Minibinder variants against a PRC-barrel domain-containing protein

The target was a PRC-barrel domain-containing protein from Methanomassiliicoccales.

Target sequence, possibly a single domain of the protein: MELSSVDKKRVISKDGRELGVLYGSTIDTGKWTVLHILVNVSKDAAKELHIKKKLFKPIIINVSTDLVAVVGDVIQLRSTMKELDELF

Starting binder sequence: SESPFAVIRREFRRVLRALEEIARLGPRAGPRERRRLRRAIARGERVLRRLKREARREPAPQAEVSQMALLGLAILSSGRRLDDALRAAS

Here is the predicted structure of the unmutated complex.
């Protein structure tokens, strides 16, 4: 099950770089656990991650919740931006 | 004997079910359903604050606390989006 998000909580890499903002999530309703967060990737992060931009389309990526370290004022990942680049 | 985190998870499920019921009405949602929606969102916010408090008093594995926080955020974000959509349609 996918849930959309308008909260736009910031998603920050381990090395303090902004990946983007929370866009949504996917939930396993059998276990009531969140499997992925959907991140609307910032333009700067998309360039850094070498993600091909498409005109008039947001860049949405799935990030496993295994990579989420802390949920507070921001969502802190346990991966650096370089490590994230290797995943996409 | 029931864990505070189990209670919190059940409360989030209850909020989500309320959101889903109102979402199914769509344009048919009237002022009563919109008030119920706002009450469900407010309840979800209180449950998230309780999660933060309980995590400090009864430390749980950080992964479990993060998961419940993400679940709460996902539910509340869906509720706020639905509230915005219903206000725009009214």

All structures and binding effects described here were predicted by computation, and none was measured in a laboratory.

The first variant put leucine in place of Phe5, a residue on the binder's first helix with no steady target contact. Predicted affinity was essentially unchanged. Leucine made no lasting contact either, probably because the position lay outside the interface. The starting design remained the template, meaning the best design so far, on which each variant was built and against which it was judged.

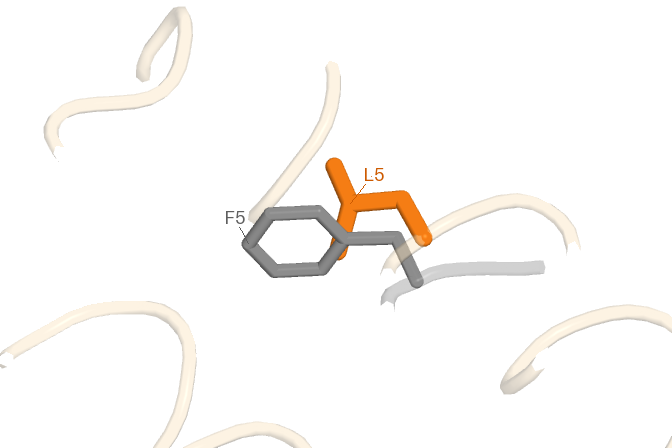
Leucine in place of binder Phe5, with the old side chain gray and the new one orange; target residues, blue in close-ups, are too distant to appear here. Here and below, any dashes link polar atoms that lie close in one sampled model; the discussion ignores those that don't recur across predictions.

Tyrosine in place of Arg13 was paired with glycine in place of Leu71. The arginine had rested against target Trp32, and the leucine against target Ile27 and Val34. The pair was predicted to destabilize the complex. No reliable binding arrangement emerged. Glycine would strip away a hydrophobic contact and could loosen the third helix, though either swap may have contributed.

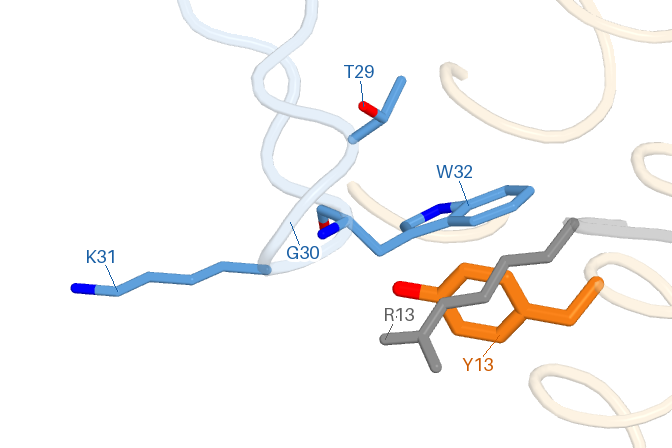
Tyrosine in place of binder Arg13, near target Thr29, Gly30, Lys31 and Trp32.

Histidine went in place of Leu70, which had nestled among target Val34, Thr65, Val68 and Val71. Predicted affinity was much lower, and the binder could not be placed with confidence. This largely nonpolar pocket was probably a poor host for a rigid, polar ring.

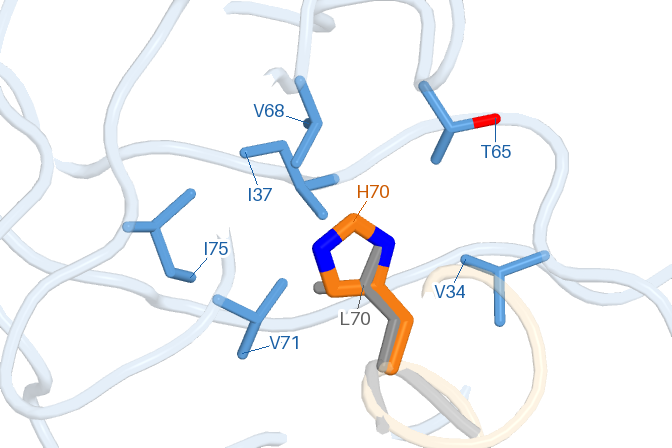
Histidine in place of binder Leu70, overlaid on the template's pose among target Val34, Ile37, Thr65, Val68, Val71 and Ile75.

Another variant had asparagine in place of Gln67, which had touched target Val34 and hydrogen-bonded to its backbone and to target Thr65. This swap was predicted to stabilize the complex greatly. Asparagine kept those interactions and also met target Thr33. Elsewhere, binder Leu16 reached target Met1, binder Ser66 bonded to the backbone of target Ala69, and binder Leu70 reached target Ile75. An amide shorter by one carbon may have let the helix settle closer. This variant became the template.

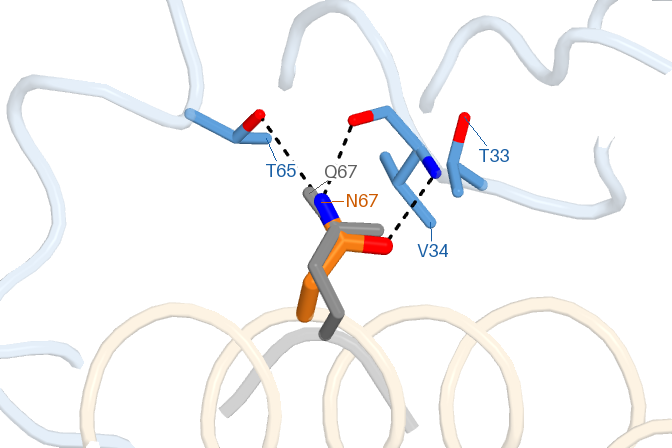
Asparagine in place of binder Gln67, beside target Thr33, Val34 and Thr65.

Glutamate in place of Arg13 came with histidine in place of Arg81. The former arginine had leaned on target Trp32, while the latter had hydrogen-bonded to target Ser4 and touched target Val6. Predicted affinity was lower. Glutamate still lay against the tryptophan and added a hydrogen bond to it, but histidine held no steady contact. Its shorter reach could explain the loss, as could the reduced positive charge of the pair.

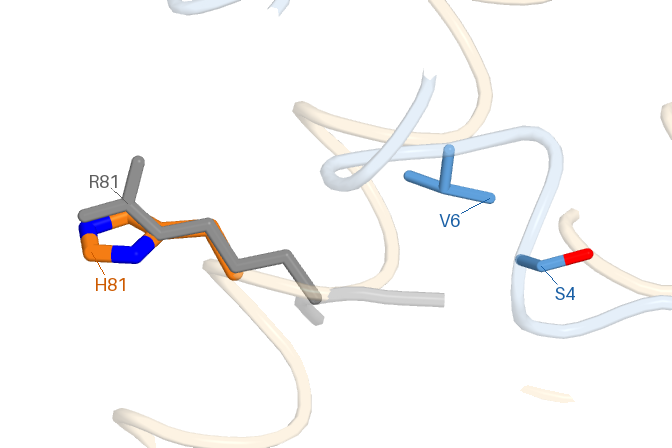
Histidine in place of binder Arg81, with target Ser4 and Val6.

Next came lysine in place of Ile75, which had grazed target Leu3, and tyrosine in place of Arg80, which had formed a salt bridge with target Asp7. Together they were predicted to destabilize the complex severely. The binding geometry was uncertain, but tyrosine could not have kept the salt bridge, and lysine may have brought a charge too near nonpolar surface.

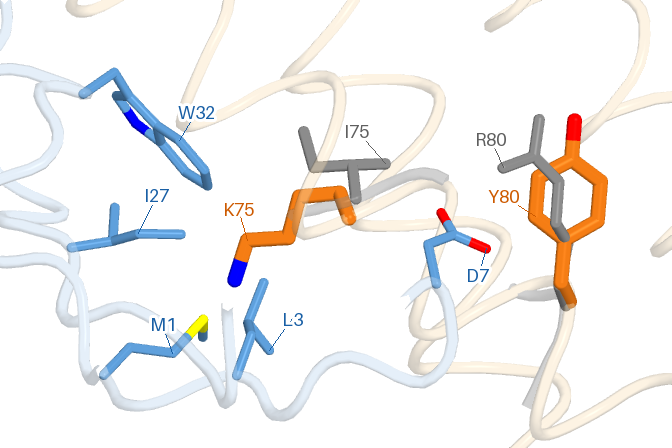
Tyrosine in place of binder Arg80 and lysine in place of binder Ile75, overlaid on the template's pose near target Met1, Leu3, Asp7, Ile27 and Trp32.

Histidine in place of Asn67 was combined with arginine in place of Ser77. The asparagine had hydrogen-bonded to the target's Thr65 and Val34 backbone, and the serine to the target's Ser5 and Val6 backbone. Predicted affinity fell sharply, and no dependable pose was found. Either swap could have broken the local hydrogen bonds.

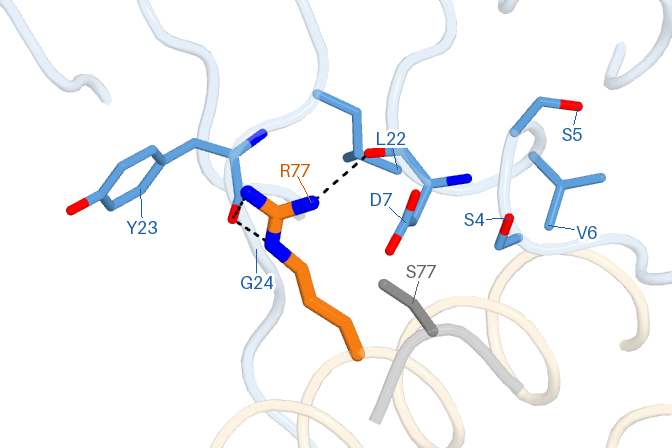
Arginine in place of binder Ser77, near target Ser4 through Asp7 and Leu22 through Gly24.

A further variant carried arginine in place of Leu70 and threonine in place of Ala74. The leucine had filled the pocket of target Val34, Ile37, Thr65, Val68, Val71 and Ile75, and the alanine had touched target Leu3. Predicted affinity was far lower. The new contacts could not be established. Burying a charge in that pocket was a likely cost, although threonine's share was unknown.

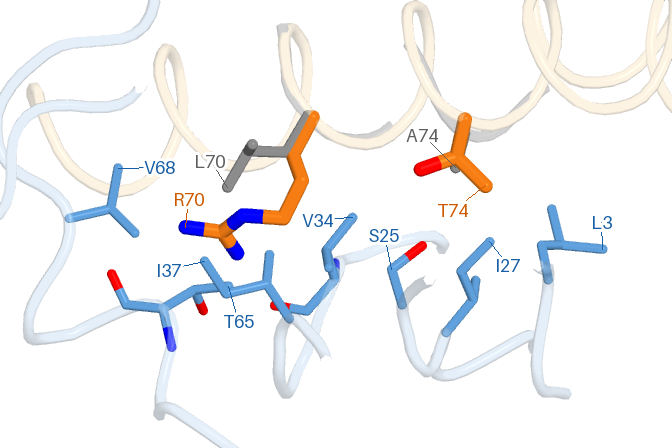
Arginine in place of binder Leu70 and threonine in place of binder Ala74, overlaid on the template's pose with target residues including Leu3, Ile27, Val34 and Ile37.

Tyrosine went in place of Arg9, along with methionine in place of Ala74. The arginine had lain against target Trp32 and hydrogen-bonded to its backbone, while the alanine had sat against target Leu3. A large destabilization was predicted, with the binder's position left unresolved. Tyrosine may have missed the backbone bond, or methionine may have crowded a spot suited to a small residue.

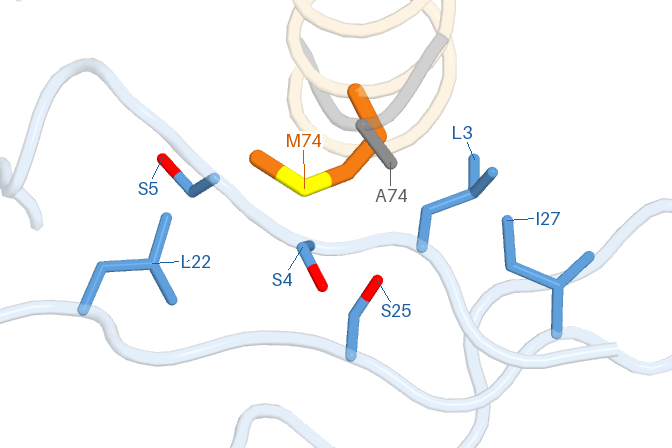
Methionine in place of binder Ala74, near target Leu3, Ser4, Ser5, Leu22, Ser25 and Ile27.

Histidine in place of Asn67 was also tried with aspartate in place of Arg81. The asparagine had engaged target Thr33, Val34 and Thr65, and the arginine target Ser4 and Val6. Predicted affinity dropped steeply. The modelled pose was too doubtful to read. Histidine's ring may not have fitted where the small amide did, and aspartate may have been repelled by target Asp7.

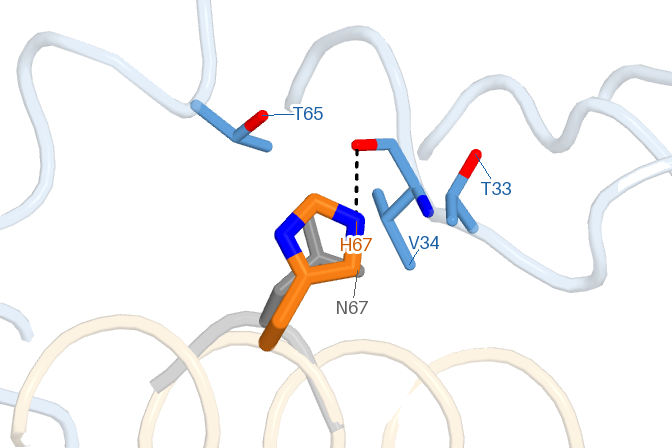
Histidine in place of binder Asn67, beside target Thr33, Val34 and Thr65.

Aspartate in place of Glu20, which had only brushed target Met1, accompanied arginine in place of Leu70, the occupant of the pocket around target Val34 and Val71. These swaps were predicted to destabilize the complex heavily. No trustworthy arrangement resulted. Every variant with a polar or charged residue at binder position 70 had fared badly, which pointed to arginine as the likelier cause.

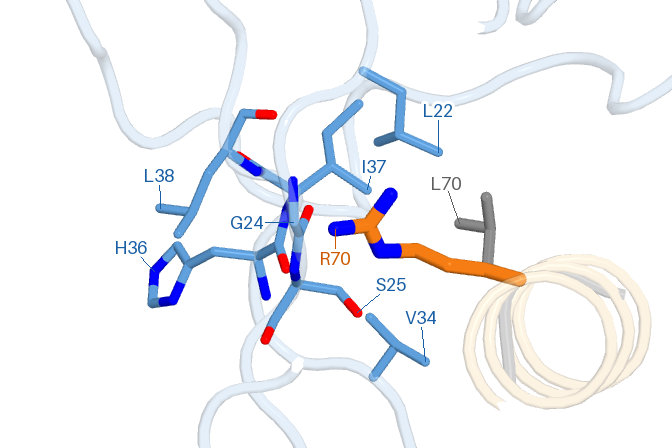
Arginine in place of binder Leu70, overlaid on the template's pose with target residues including Leu22, Ser25, Val34 and Ile37.

Valine in place of Arg13 was joined by tryptophan in place of Ile75. The old residues had contacted target Trp32 and, faintly, target Leu3, respectively. Predicted affinity was much lower. Valine still touched target Trp32, but the new tryptophan found no steady partner. Binder Arg9 gained a hydrogen bond to the backbone of target Lys31, while binder Leu16 left target Met1, and binder Asn67 and Arg81 lost their bonds to target Thr65 and Ser4. Such scattered changes suggested that the whole binder had shifted.

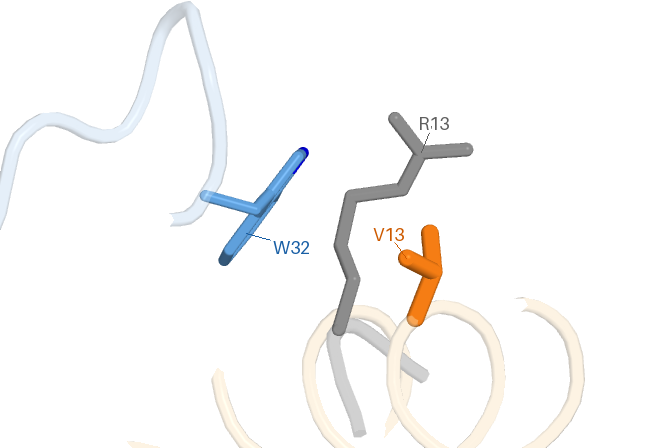
Valine in place of binder Arg13, beside target Trp32.

Threonine was put in place of Ser77, which had touched target Ser5 and hydrogen-bonded to it and to the backbone of target Val6. The swap lowered predicted affinity. Threonine only skimmed target Asp7. Binder Leu16 and Ala74 lost their contacts with target Met1 and Leu3, binder Glu45 met that leucine, and binder Arg81 switched its hydrogen bond from target Ser4 to the backbone of target Tyr23. Branching so near the helix backbone may have disturbed the local fit.

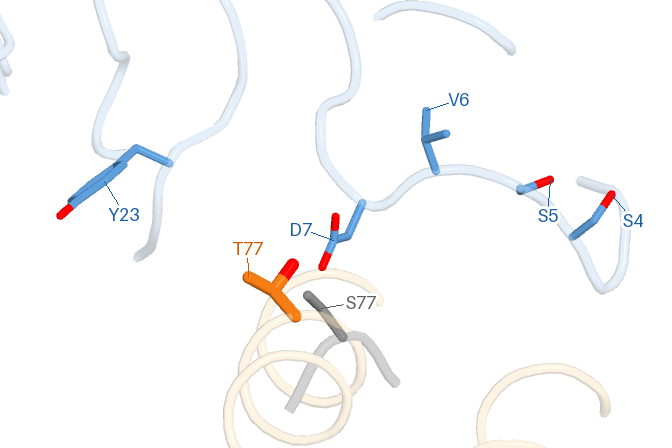
Threonine in place of binder Ser77, near target Ser4, Ser5, Val6, Asp7 and Tyr23.

Tyrosine in place of Leu16 was paired with asparagine in place of Ser66. The leucine had touched target Met1 and Trp32, and the serine had hydrogen-bonded to the backbone of target Ala69. Predicted affinity was much higher. Asparagine bonded to the backbones of target Val68 and Ala69 and lay against target Val68 and Val71, while the tyrosine and binder Arg17 both met target Trp32. These contacts apparently outweighed the loss of those from binder Ala74, Ser77 and Arg81 to the target's N-terminal stretch. Neither swap was tested alone, and both were carried into the new template.

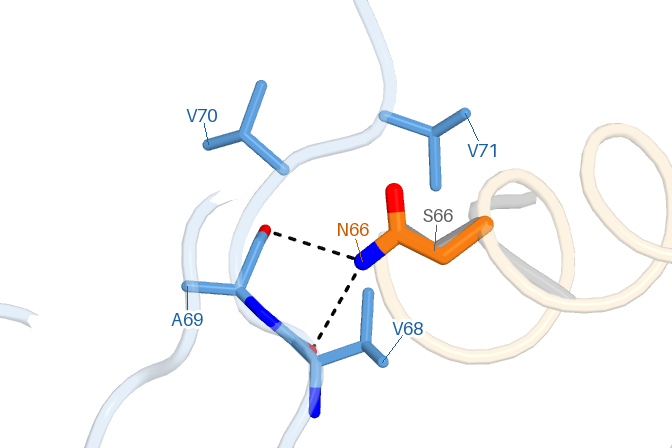
Asparagine in place of binder Ser66, alongside target Val68, Ala69, Val70 and Val71.

Valine then went in place of Asn67, which had touched target Thr33 and Val34 and hydrogen-bonded to the target's Val34 backbone and Thr65. This was predicted to destabilize the complex greatly. Valine kept only the contact with target Thr33. Binder Tyr16 reached target Ile27 and Thr29, and binder Ala74 also met that isoleucine, but the added packing probably could not replace hydrogen bonds that valine's side chain was unable to make.

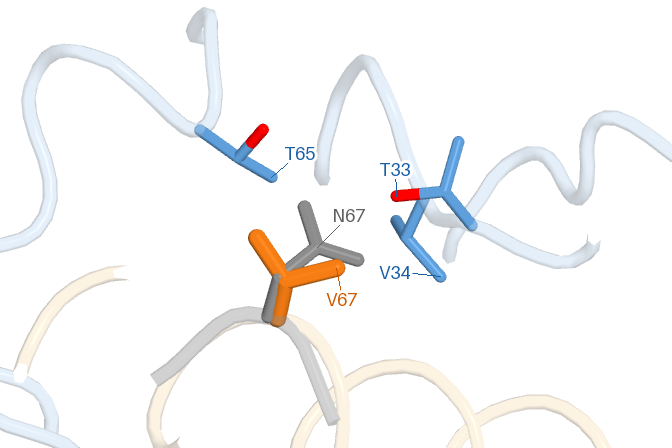
Valine in place of binder Asn67, beside target Thr33, Val34 and Thr65.

Another variant had phenylalanine in place of Tyr16, which had rested on target Trp32, and valine in place of Arg81, which by then bonded to the backbone of target Tyr23. Predicted affinity stayed about level, so the template was kept. Phenylalanine touched target Met1, Leu3 and Trp32, and valine touched target Val6. Binder Ala74 regained target Leu3 and binder Ser77 bonded to the backbones of target Ser4 and Val6, but binder Arg17 left target Trp32. Gains and losses may have cancelled.

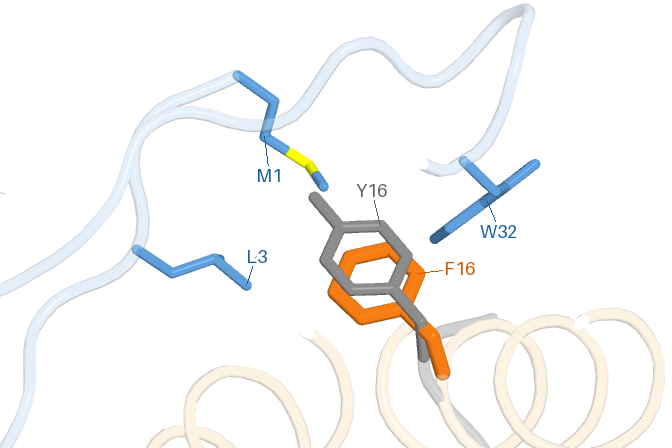
Phenylalanine in place of binder Tyr16, with target Met1, Leu3 and Trp32.

Leucine in place of Ala69 was combined with methionine in place of Ser77. The alanine had touched target Val71, while the serine had no steady contact in this template. The pair was predicted to stabilize the complex. Leucine stayed on target Val71, and methionine reached target Val6, Leu22 and Tyr23. Binder Ile41 met target Leu3 and binder Arg80 pressed against target Asp7, although binder Asn66 no longer lay against target Val68. Either larger side chain may have helped by burying more nonpolar surface. This variant became the template.

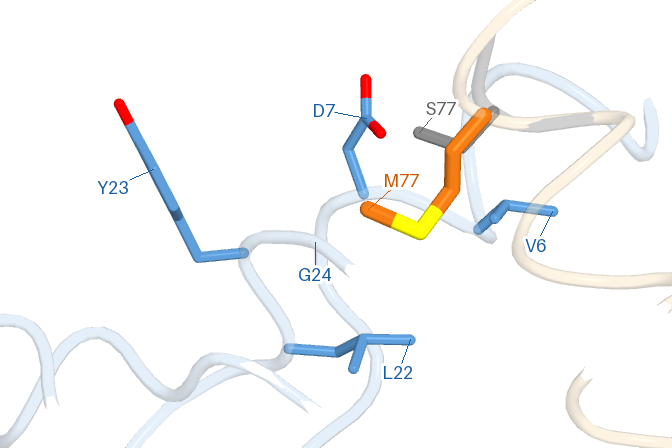
Methionine in place of binder Ser77, near target Val6, Asp7, Leu22, Tyr23 and Gly24.

That template was the best design overall, with far higher predicted affinity than the start. It carried tyrosine in place of Leu16, asparagine in place of both Ser66 and Gln67, leucine in place of Ala69 and methionine in place of Ser77.

Final binder sequence: SESPFAVIRREFRRVYRALEEIARLGPRAGPRERRRLRRAIARGERVLRRLKREARREPAPQAEVNNMLLLGLAILMSGRRLDDALRAAS

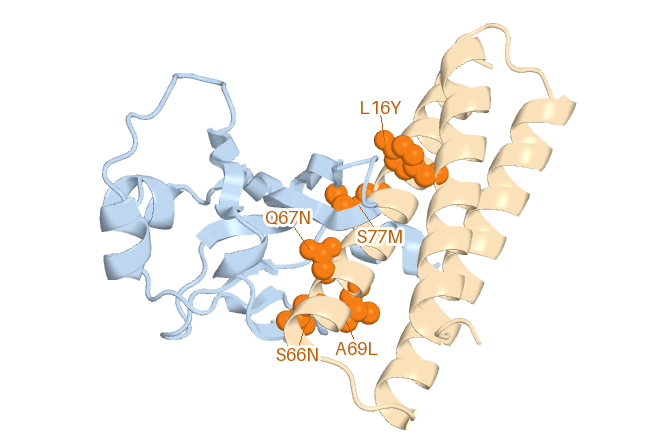
The whole final complex, with the target pale blue, the binder pale orange and the side chains that differ from the start as orange spheres.

The predictions favored a binder whose third helix combined hydrophobic packing with short amides bonded to the target's backbone. The clearest preferences were leucine at binder position 70, in the pocket around target Val34, Ile37, Val68 and Val71, and asparagine at 67, bonded to the target's Val34 backbone and Thr65. Paired swaps supported binder Asn66 together with an aromatic ring at 16, and binder Leu69 together with Met77. In the final model, binder Arg9, Arg13, Tyr16, Arg17 and Leu71 gathered around target Trp32, binder Leu73 lay on target Val6 and Lys9, and binder Arg80 and Arg81 formed salt bridges with target Asp7.

The predictions disfavored polar or charged residues at binder position 70, a longer amide or valine at 67, and threonine at 77. Less certainly, because the swaps came in pairs, they also argued against histidine at 67, glycine at 71, larger residues at 74, lysine or tryptophan at 75, arginine at 77, histidine or aspartate at 81, and giving up the binder's arginines at 9, 13 or 80.